# A nanobody against a chalcone isomerase domain-containing protein

The target was a chalcone isomerase domain-containing protein from Acidobacteriota: MRRWMVFALLLLLSGSSVGAGELAGVTLPDQVTVGGKNLALNGMGVRKKMMIKVYVAGLYLEQRSADPAAIVGSDSTKRVVMHFTTNMATKSKMDDAWREGFEANSPDSFAALADRVSTFIGFFGDMKDGDEIVLTVSPGAGTAAALNGEEKGTITGDDFGDALLKVWLGAHPPSEDLKAGLLGK

Starting nanobody, numbered sequentially along the chain: QVQLVESGGGLVQAGGSLRLSCAVSGRSLSSYNMGWFRQAPGKEREFVATIFAFDGSTLYADSVKGRFTISRDTAKNMVFLQMNSLKIEDTALYYCAVRESKTLSGAGRASKYDYWGQGTQVTVSS

In silico complex, binder last:
């Protein structure tokens, strides 16, 4: 009996060949290689509004971390994936949410970011269930955005990349649960 | 009318190397995600690697990470799998596949791929 349980346990452990995070019916790979750098899925969280799950987010880092300031301030590559779980995220609602997130979390720098924030939100339209936004923050190279695998553009400036990350990791996140999830908590 | 044709399989000694190729028609690799999967006898199709069209980023199964490299030549519309440090456990029929969805979600799941090649056999001997 102990020999069979050991064999069964070893088989179960060896079956974990591709790790994936799963939350709210969304599965994300637990690591990706971007520009030659390995990024690990640090955590996942759900954005809810009025009891509707709007999207599942995943945060990818070169080294796992639960410290928002260390993440934002590092010279490493960061990736945020937003996988939408509703058809009700209109462009108008998303534009408002983006501007509110930037302004609430980067109030002193918002005026300097405003034109780039407008360019950034212009990359996106109405969001539908299954739509996926991928944001890659590369210090020194800017912030690249893709929608459903279509490259939309790159926003210059490390100040923009830091402010974007603070939308989820700053003092005024969409919710504390979403922030905690992205931090692996 | 998507067609995928794998080649480069064969018999190789453990510790050796092979390079698999997949010629793709009917879909541009600049626009579509590509994956390699493998199937050993009596087992389900297992994820090996994906390359994402939008930025060339990649995803690997843990069992092959550091040994296998997926790459592409978008001008020739070909995807490749460089397999180094081969083990007996790598013996399988290797498939390339195209995925209509361009998202990260589901990229490691065979059920999420829409078009498949016939496969090329890789046999690793002791």

All structures and outcomes described here were computed predictions, not measurements.

## CDR3 and CDR2 at the interface

Design 1 made the replacements S101K and R109K in the binder's CDR3. Ser101 had no stable partner, and Arg109 only grazed target Thr27. The design ranked higher than the start and became the incumbent, the basis for further replacements. Lys101 brushed target Gly130, Lys109 still grazed Thr27, and binder Lys102 came to rest against target Gly149. With such light direct contacts, the benefit may have come from a resettling of the loop.

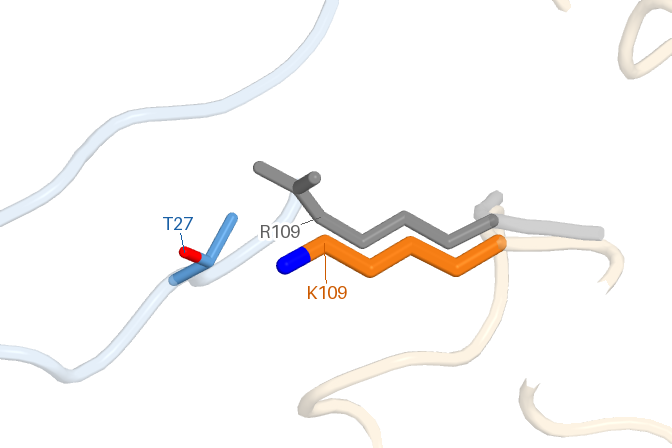
R109K is shown near target Thr27, with the old side chain gray, the new one orange and the target's residues blue. Only one of the repeated predictions is pictured each time, with dashes for its possible hydrogen bonds; a bond that most other predictions lack is treated as absent in the text.

Design 2 combined S57A and S105T. Ser57 had lain against target Val34, while Ser105 hydrogen-bonded to the backbone of target Thr27 and, through its own backbone, to Glu132. This pair underperformed the incumbent in silico. Those contacts survived, and Thr105 added hydrogen bonds to target His83 and Glu132, but binder Phe54 lost contact with target Arg79. Removing the hydroxyl at 57 or adding a branch at 105 may have cost more than the new bonds returned.

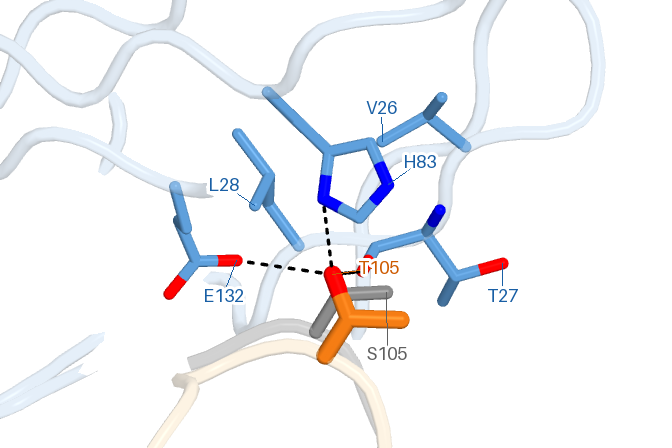
S105T is shown with target Thr27, His83 and Glu132.

Design 3 introduced D55E, T58R and T103D. Asp55 had formed a salt bridge with target Arg79, Thr58 had paired its backbone with that of target Thr33, and Thr103 had leaned on target Glu132. The set was predicted to destabilize the complex strongly. Glu55 kept the bridge, but Arg58 lost the backbone pairing, and Asp103 put a negative charge beside that of Glu132. Repulsion and a displaced CDR2 were both plausible causes.

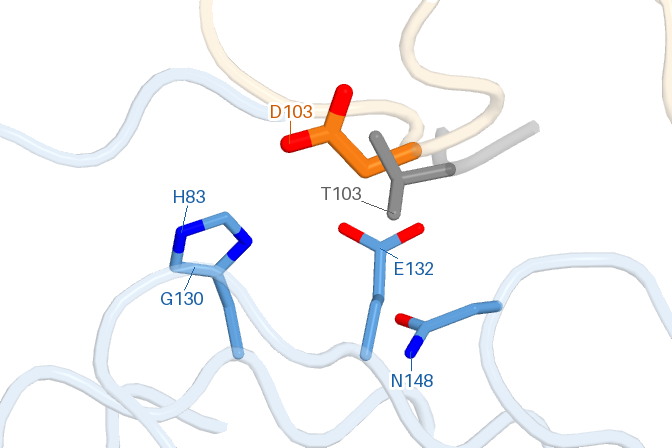
T103D is shown with target His83, Glu132 and Asn148.

Design 4 carried F52W, D55Y and S57R, all in CDR2. Phe52 had no regular partner, whereas Asp55 bridged to target Arg79 and Ser57 touched target Val34. It ranked far lower than the incumbent. No reliable binding geometry emerged, so contacts could not explain the result. Three larger side chains, with a positive charge brought near Arg79, may have been too much to accommodate.

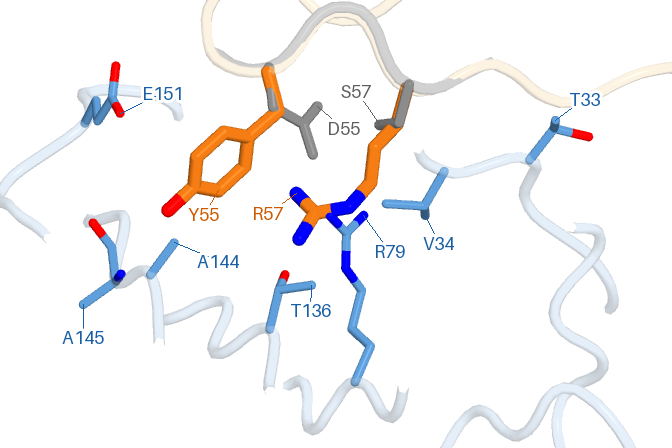
S57R and D55Y are laid onto the earlier design's pose, near target Thr33, Val34 and Arg79.

## Around target Pro29 and Val32

Design 5 brought together S57T, S105N and G108L. Ser57 had touched target Val34, Ser105 had bonded to target Thr27 and Glu132, and Gly108 had made no lasting contact. It outperformed the incumbent in silico and took its place. Thr57 met target Val32 and hydrogen-bonded to Arg79, as suits a side chain with both a methyl and a hydroxyl. Asn105 kept the serine's bonds and reached target Val26 and His83, while Leu108 covered target Pro29. These enlargements probably buried more surface without sacrificing polar bonds, though none could be credited alone.

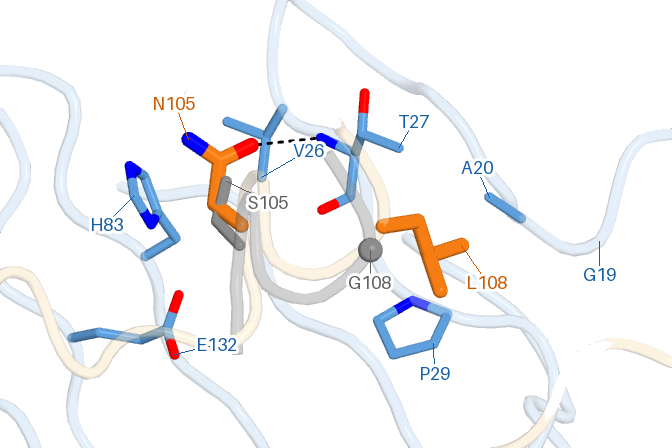
S105N and G108L are shown with target Val26, Thr27, Pro29, His83 and Glu132.

Design 6 paired the reversion T57S with K102R. Thr57 had engaged target Val32 and Arg79, and Lys102 had lain on target Gly149 with a salt bridge to Glu150. Although both replacements were conservative, the design ranked far lower. Ser57 returned to target Val34 without the Arg79 bond, and Arg102 kept Gly149 but lost the bridge. Either loss could have mattered, since similar chemistry did not preserve the same geometry.

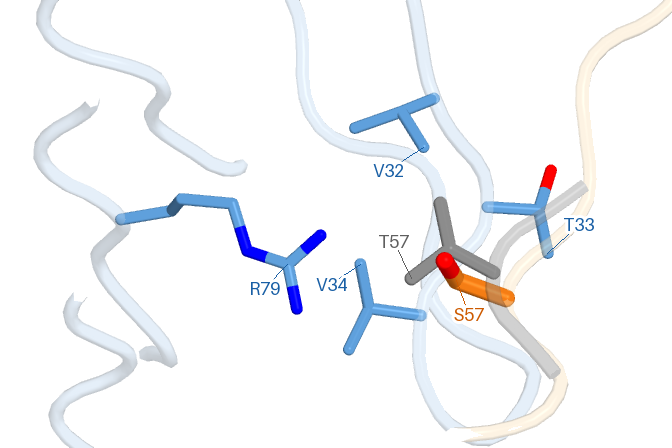
T57S is shown with target Val32, Val34 and Arg79.

Design 7 made T57E, T103V and L108N. On the target, Thr57 had contacted Val32 and Arg79, Thr103 had touched Glu132, and Leu108 had covered Pro29. A large destabilization of the complex was predicted. Glu57 gained a salt bridge with Arg79, but binder Thr58 lost its backbone bond to target Thr33. Val103 stayed on Glu132, and Asn108 left Pro29 for target Val18. The new charge pair apparently did not compensate for the lost pairing and nonpolar contacts.

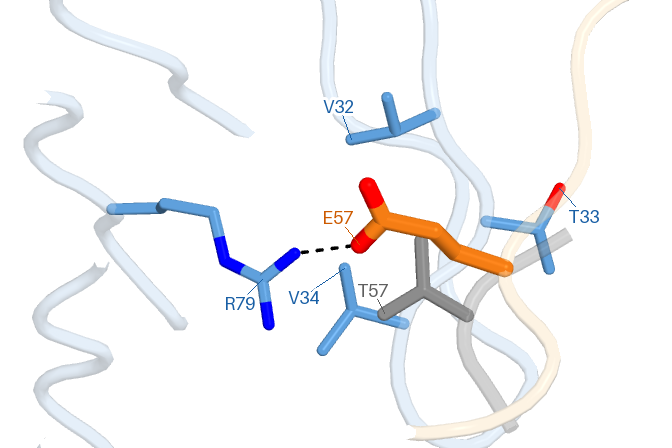
T57E is shown with target Val32, Thr33 and Arg79.

## The target strands bearing Arg79 and Glu132

Design 8 combined F54M, L104E and N105Y. Phe54 had spanned target Val134, Ala146 and Gly149; Leu104 had touched target Pro29 and Glu132; and Asn105 had engaged target Val26, Thr27, His83 and Glu132. The design underperformed by a wide margin in silico. The binder shifted, with Tyr105 settling among target Pro29, Val32, Tyr60 and Val81, Glu104 moving to Gly149, and Met54 losing Ala146. The tyrosine's bulk, or an acid near Glu132, may have forced a less favorable arrangement.

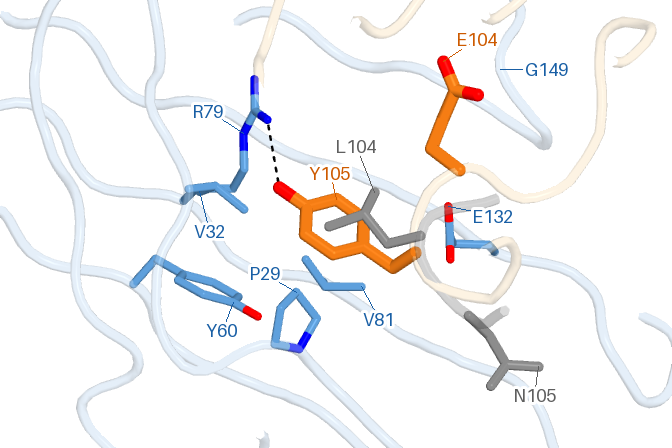
N105Y and L104E are shown with target Pro29, Tyr60, Glu132 and Gly149.

Design 9 introduced D55G, T58D and L104M. Asp55 had bridged to target Arg79, Thr58 had paired with target Thr33, and Leu104 had rested on target Pro29 and Glu132. It ranked about level with the incumbent, which was retained. Gly55 gave up the bridge but bonded through its backbone to target Glu151, Asp58 preserved the pairing, and Met104 extended to target Val32, Tyr60 and Val81. These contacts, with new backbone bonds to target Gly35 and Thr27, may have offset the loss of the bridge and of binder Thr57's contact with Val32.

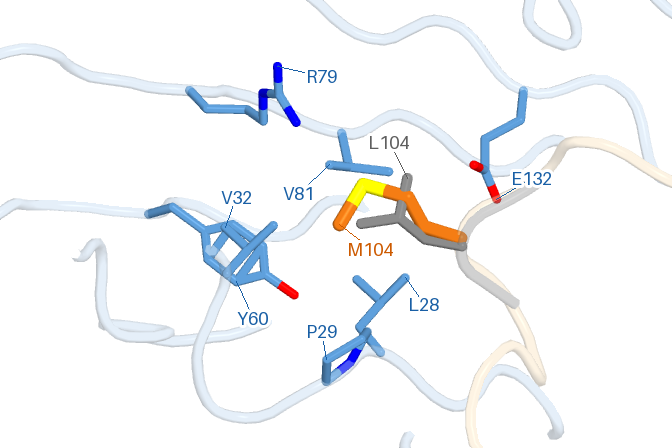
L104M is shown with target Pro29, Val32, Tyr60 and Val81.

In design 10, D55L and T57I replaced the binder's two polar partners of target Arg79, of which Thr57 also touched target Val32. The pair was predicted to destabilize the complex greatly. Ile57 lay against Val32 and Arg79 with no hydrogen bond, while Leu55 took over target Val134 and Ala146 from binder Phe54. The likely costs were a charged arginine left beside nonpolar groups and a displaced aromatic ring.

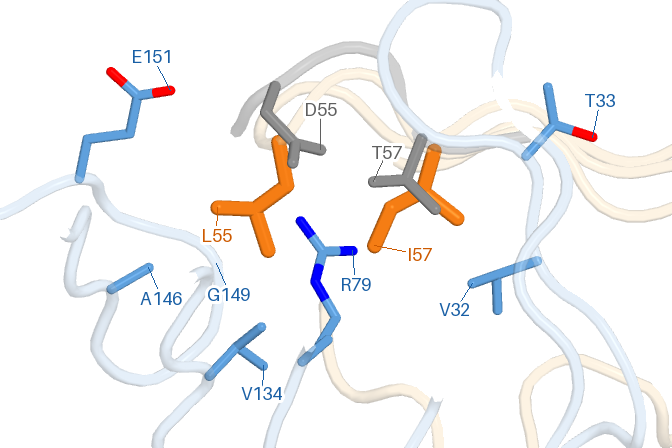
T57I and D55L are shown with target Val32, Arg79, Val134 and Ala146.

Design 11 carried T103F and L104H. Both old residues had touched target Glu132, and Leu104 also met target Pro29. The result ranked far below the incumbent. Phe103 additionally reached target Asn148, and His104 left Pro29, hydrogen-bonding to target Arg79 and Glu132 beside Val81 and Val134. The added contacts did not explain the drop, although burying a polar ring against valines may have been costly.

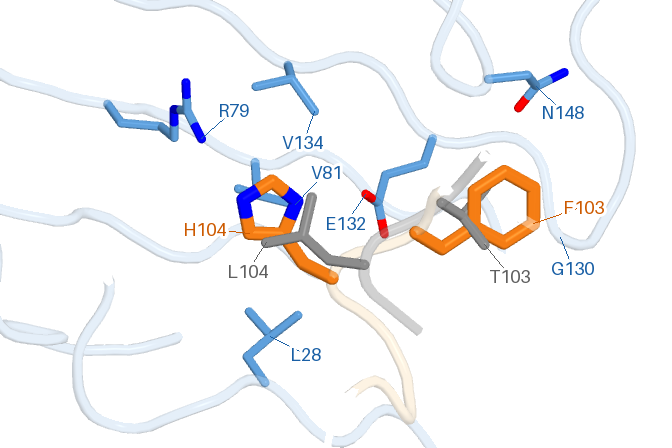
L104H and T103F are shown with target Arg79, Val81, Glu132 and Asn148.

Design 12 made F54V, K102H and T103R. Phe54 had covered target Val134, Ala146 and Gly149, Lys102 had bridged to target Glu150, and Thr103 had touched target Glu132. In silico it underperformed severely. Arg103 gained a salt bridge with target Asp131 and hydrogen bonds to Gly130 and Asn148. However, Val54 no longer reached Val134 or Ala146, and His102 lost the Glu150 bridge, losses that plausibly outweighed the new polar bonds.

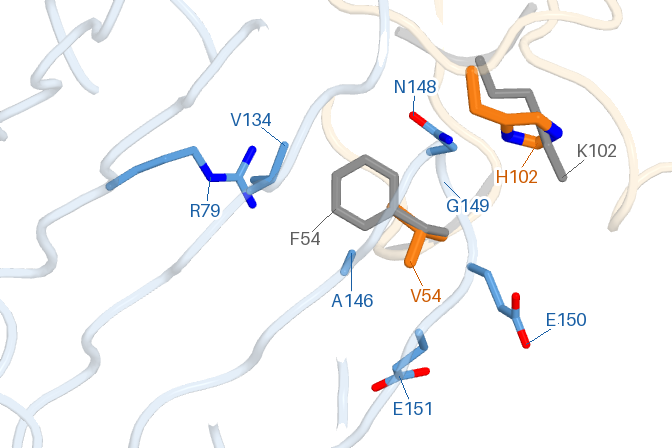
F54V and K102H are shown with target Val134, Ala146, Gly149 and Glu150.

## Along the target strand from Val26 to Val34

Design 13 paired T57I with L104S. Thr57 had engaged target Val32 and Arg79, and Leu104 had lain on target Pro29 and Glu132. It ranked far lower than the incumbent. The binder could not be placed with confidence, leaving no contacts to interpret. Losing the hydroxyl at 57 along with much of the side chain at 104 may have loosened both loops.

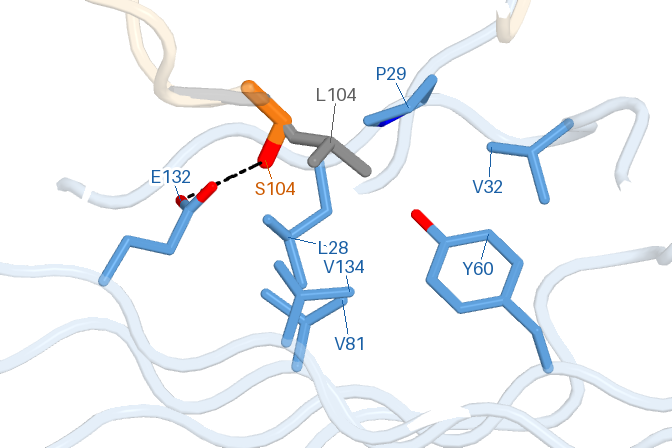
L104S is shown with target Pro29, Val32, Val81 and Glu132.

Design 14 introduced L59I and L104Q. Both leucines had touched target Pro29, and Leu104 also met target Glu132. The predicted stability of the complex was essentially unchanged, and the incumbent stayed. Ile59 kept Pro29 and added target Val32, while Gln104 retained only its backbone bond to Glu132. Binder Asn105 gained a hydrogen bond to target Thr27. Such small gains may have balanced the lost leucine contacts.

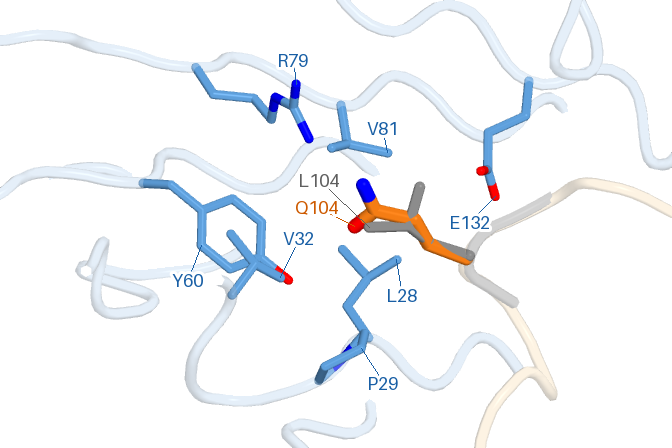
L104Q is shown with target Pro29, Val32, Tyr60 and Glu132.

Design 15 combined T57S, T58I and N105I. Thr57 had contacted target Val32 and Arg79, Thr58 had paired with target Thr33, and Asn105 had engaged target Val26, Thr27, His83 and Glu132. This set underperformed in silico. Ser57 kept the Arg79 bond but traded Val32 for Val34, and Ile58 maintained the backbone pairing. Ile105 lost Val26 and the Thr27 bond, which a hydrocarbon side chain cannot make. The changes at 57 and 105 were therefore the likelier causes.

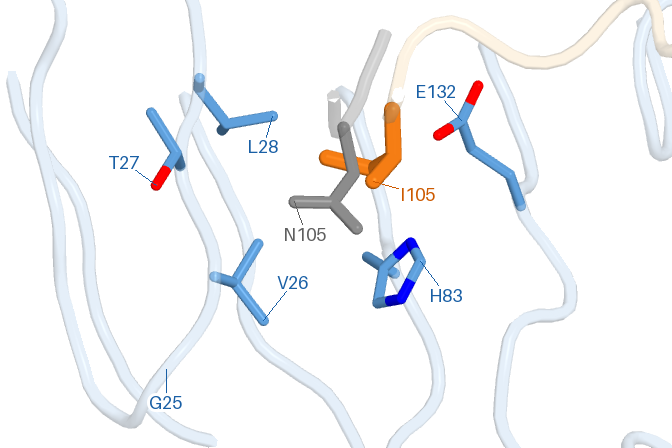
N105I is shown with target Val26, Thr27, His83 and Glu132.

Design 16 made T57L and L108F, where Thr57 had met target Val32 and Arg79 and Leu108 had covered target Pro29. The replacements were predicted to destabilize the complex. Leu57 touched target Val32 and Thr33 without bonding to Arg79, and Phe108 moved from Pro29 to target Val18, Ala20 and Thr27. Binder Phe54 also lost target Val134. The extra nonpolar bulk seemed a poor substitute for the earlier fit.

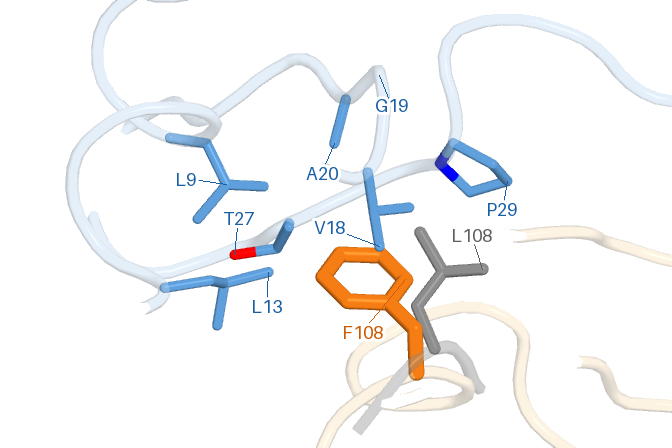
L108F is shown with target Val18, Ala20, Thr27 and Pro29.

## The interface as a whole

Design 5 was the best overall, carrying S57T, S101K, S105N, G108L and R109K. It ranked far higher than the start, and its interface was predicted with moderate confidence.

Its sequence was: QVQLVESGGGLVQAGGSLRLSCAVSGRSLSSYNMGWFRQAPGKEREFVATIFAFDGTTLYADSVKGRFTISRDTAKNMVFLQMNSLKIEDTALYYCAVREKKTLNGALKASKYDYWGQGTQVTVSS

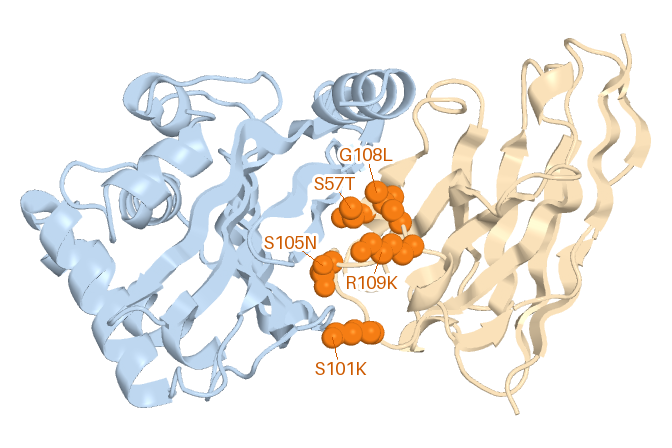
The whole final complex is shown with the target pale blue, the binder pale orange and the side chains that differ from the start as orange spheres.

Every design changed several residues, so preferences at single positions remained inferences. In the binder's CDR2, the predictions favored aromatic Phe54 over target Val134, Ala146 and Gly149, and the small, hydroxyl-bearing Thr57 between target Val32 and Arg79. Position 58 contributed through backbone pairing with target Thr33. Asp55 suited target Arg79, although glycine was tolerated in one combination.

In CDR3, the predictions favored Lys102 beside target Glu150, a small, neutral, polar Thr103 against target Glu132, and backbone bonds to Glu132 from positions 104 and 105. Leucine served at 104, with the similarly sized methionine and glutamine tolerated alongside other replacements. The preferred residue at 105 was asparagine, a compact hydrogen-bonding partner for target Thr27, and at 108 it was leucine, covering target Pro29.

The predictions disfavored combinations that put acids near target Glu132, surrounded target Arg79 with nonpolar or positive groups, crowded CDR2 or broke its backbone pairing. New salt bridges and hydrogen bonds brought no predicted gain when established contacts were lost at the same time.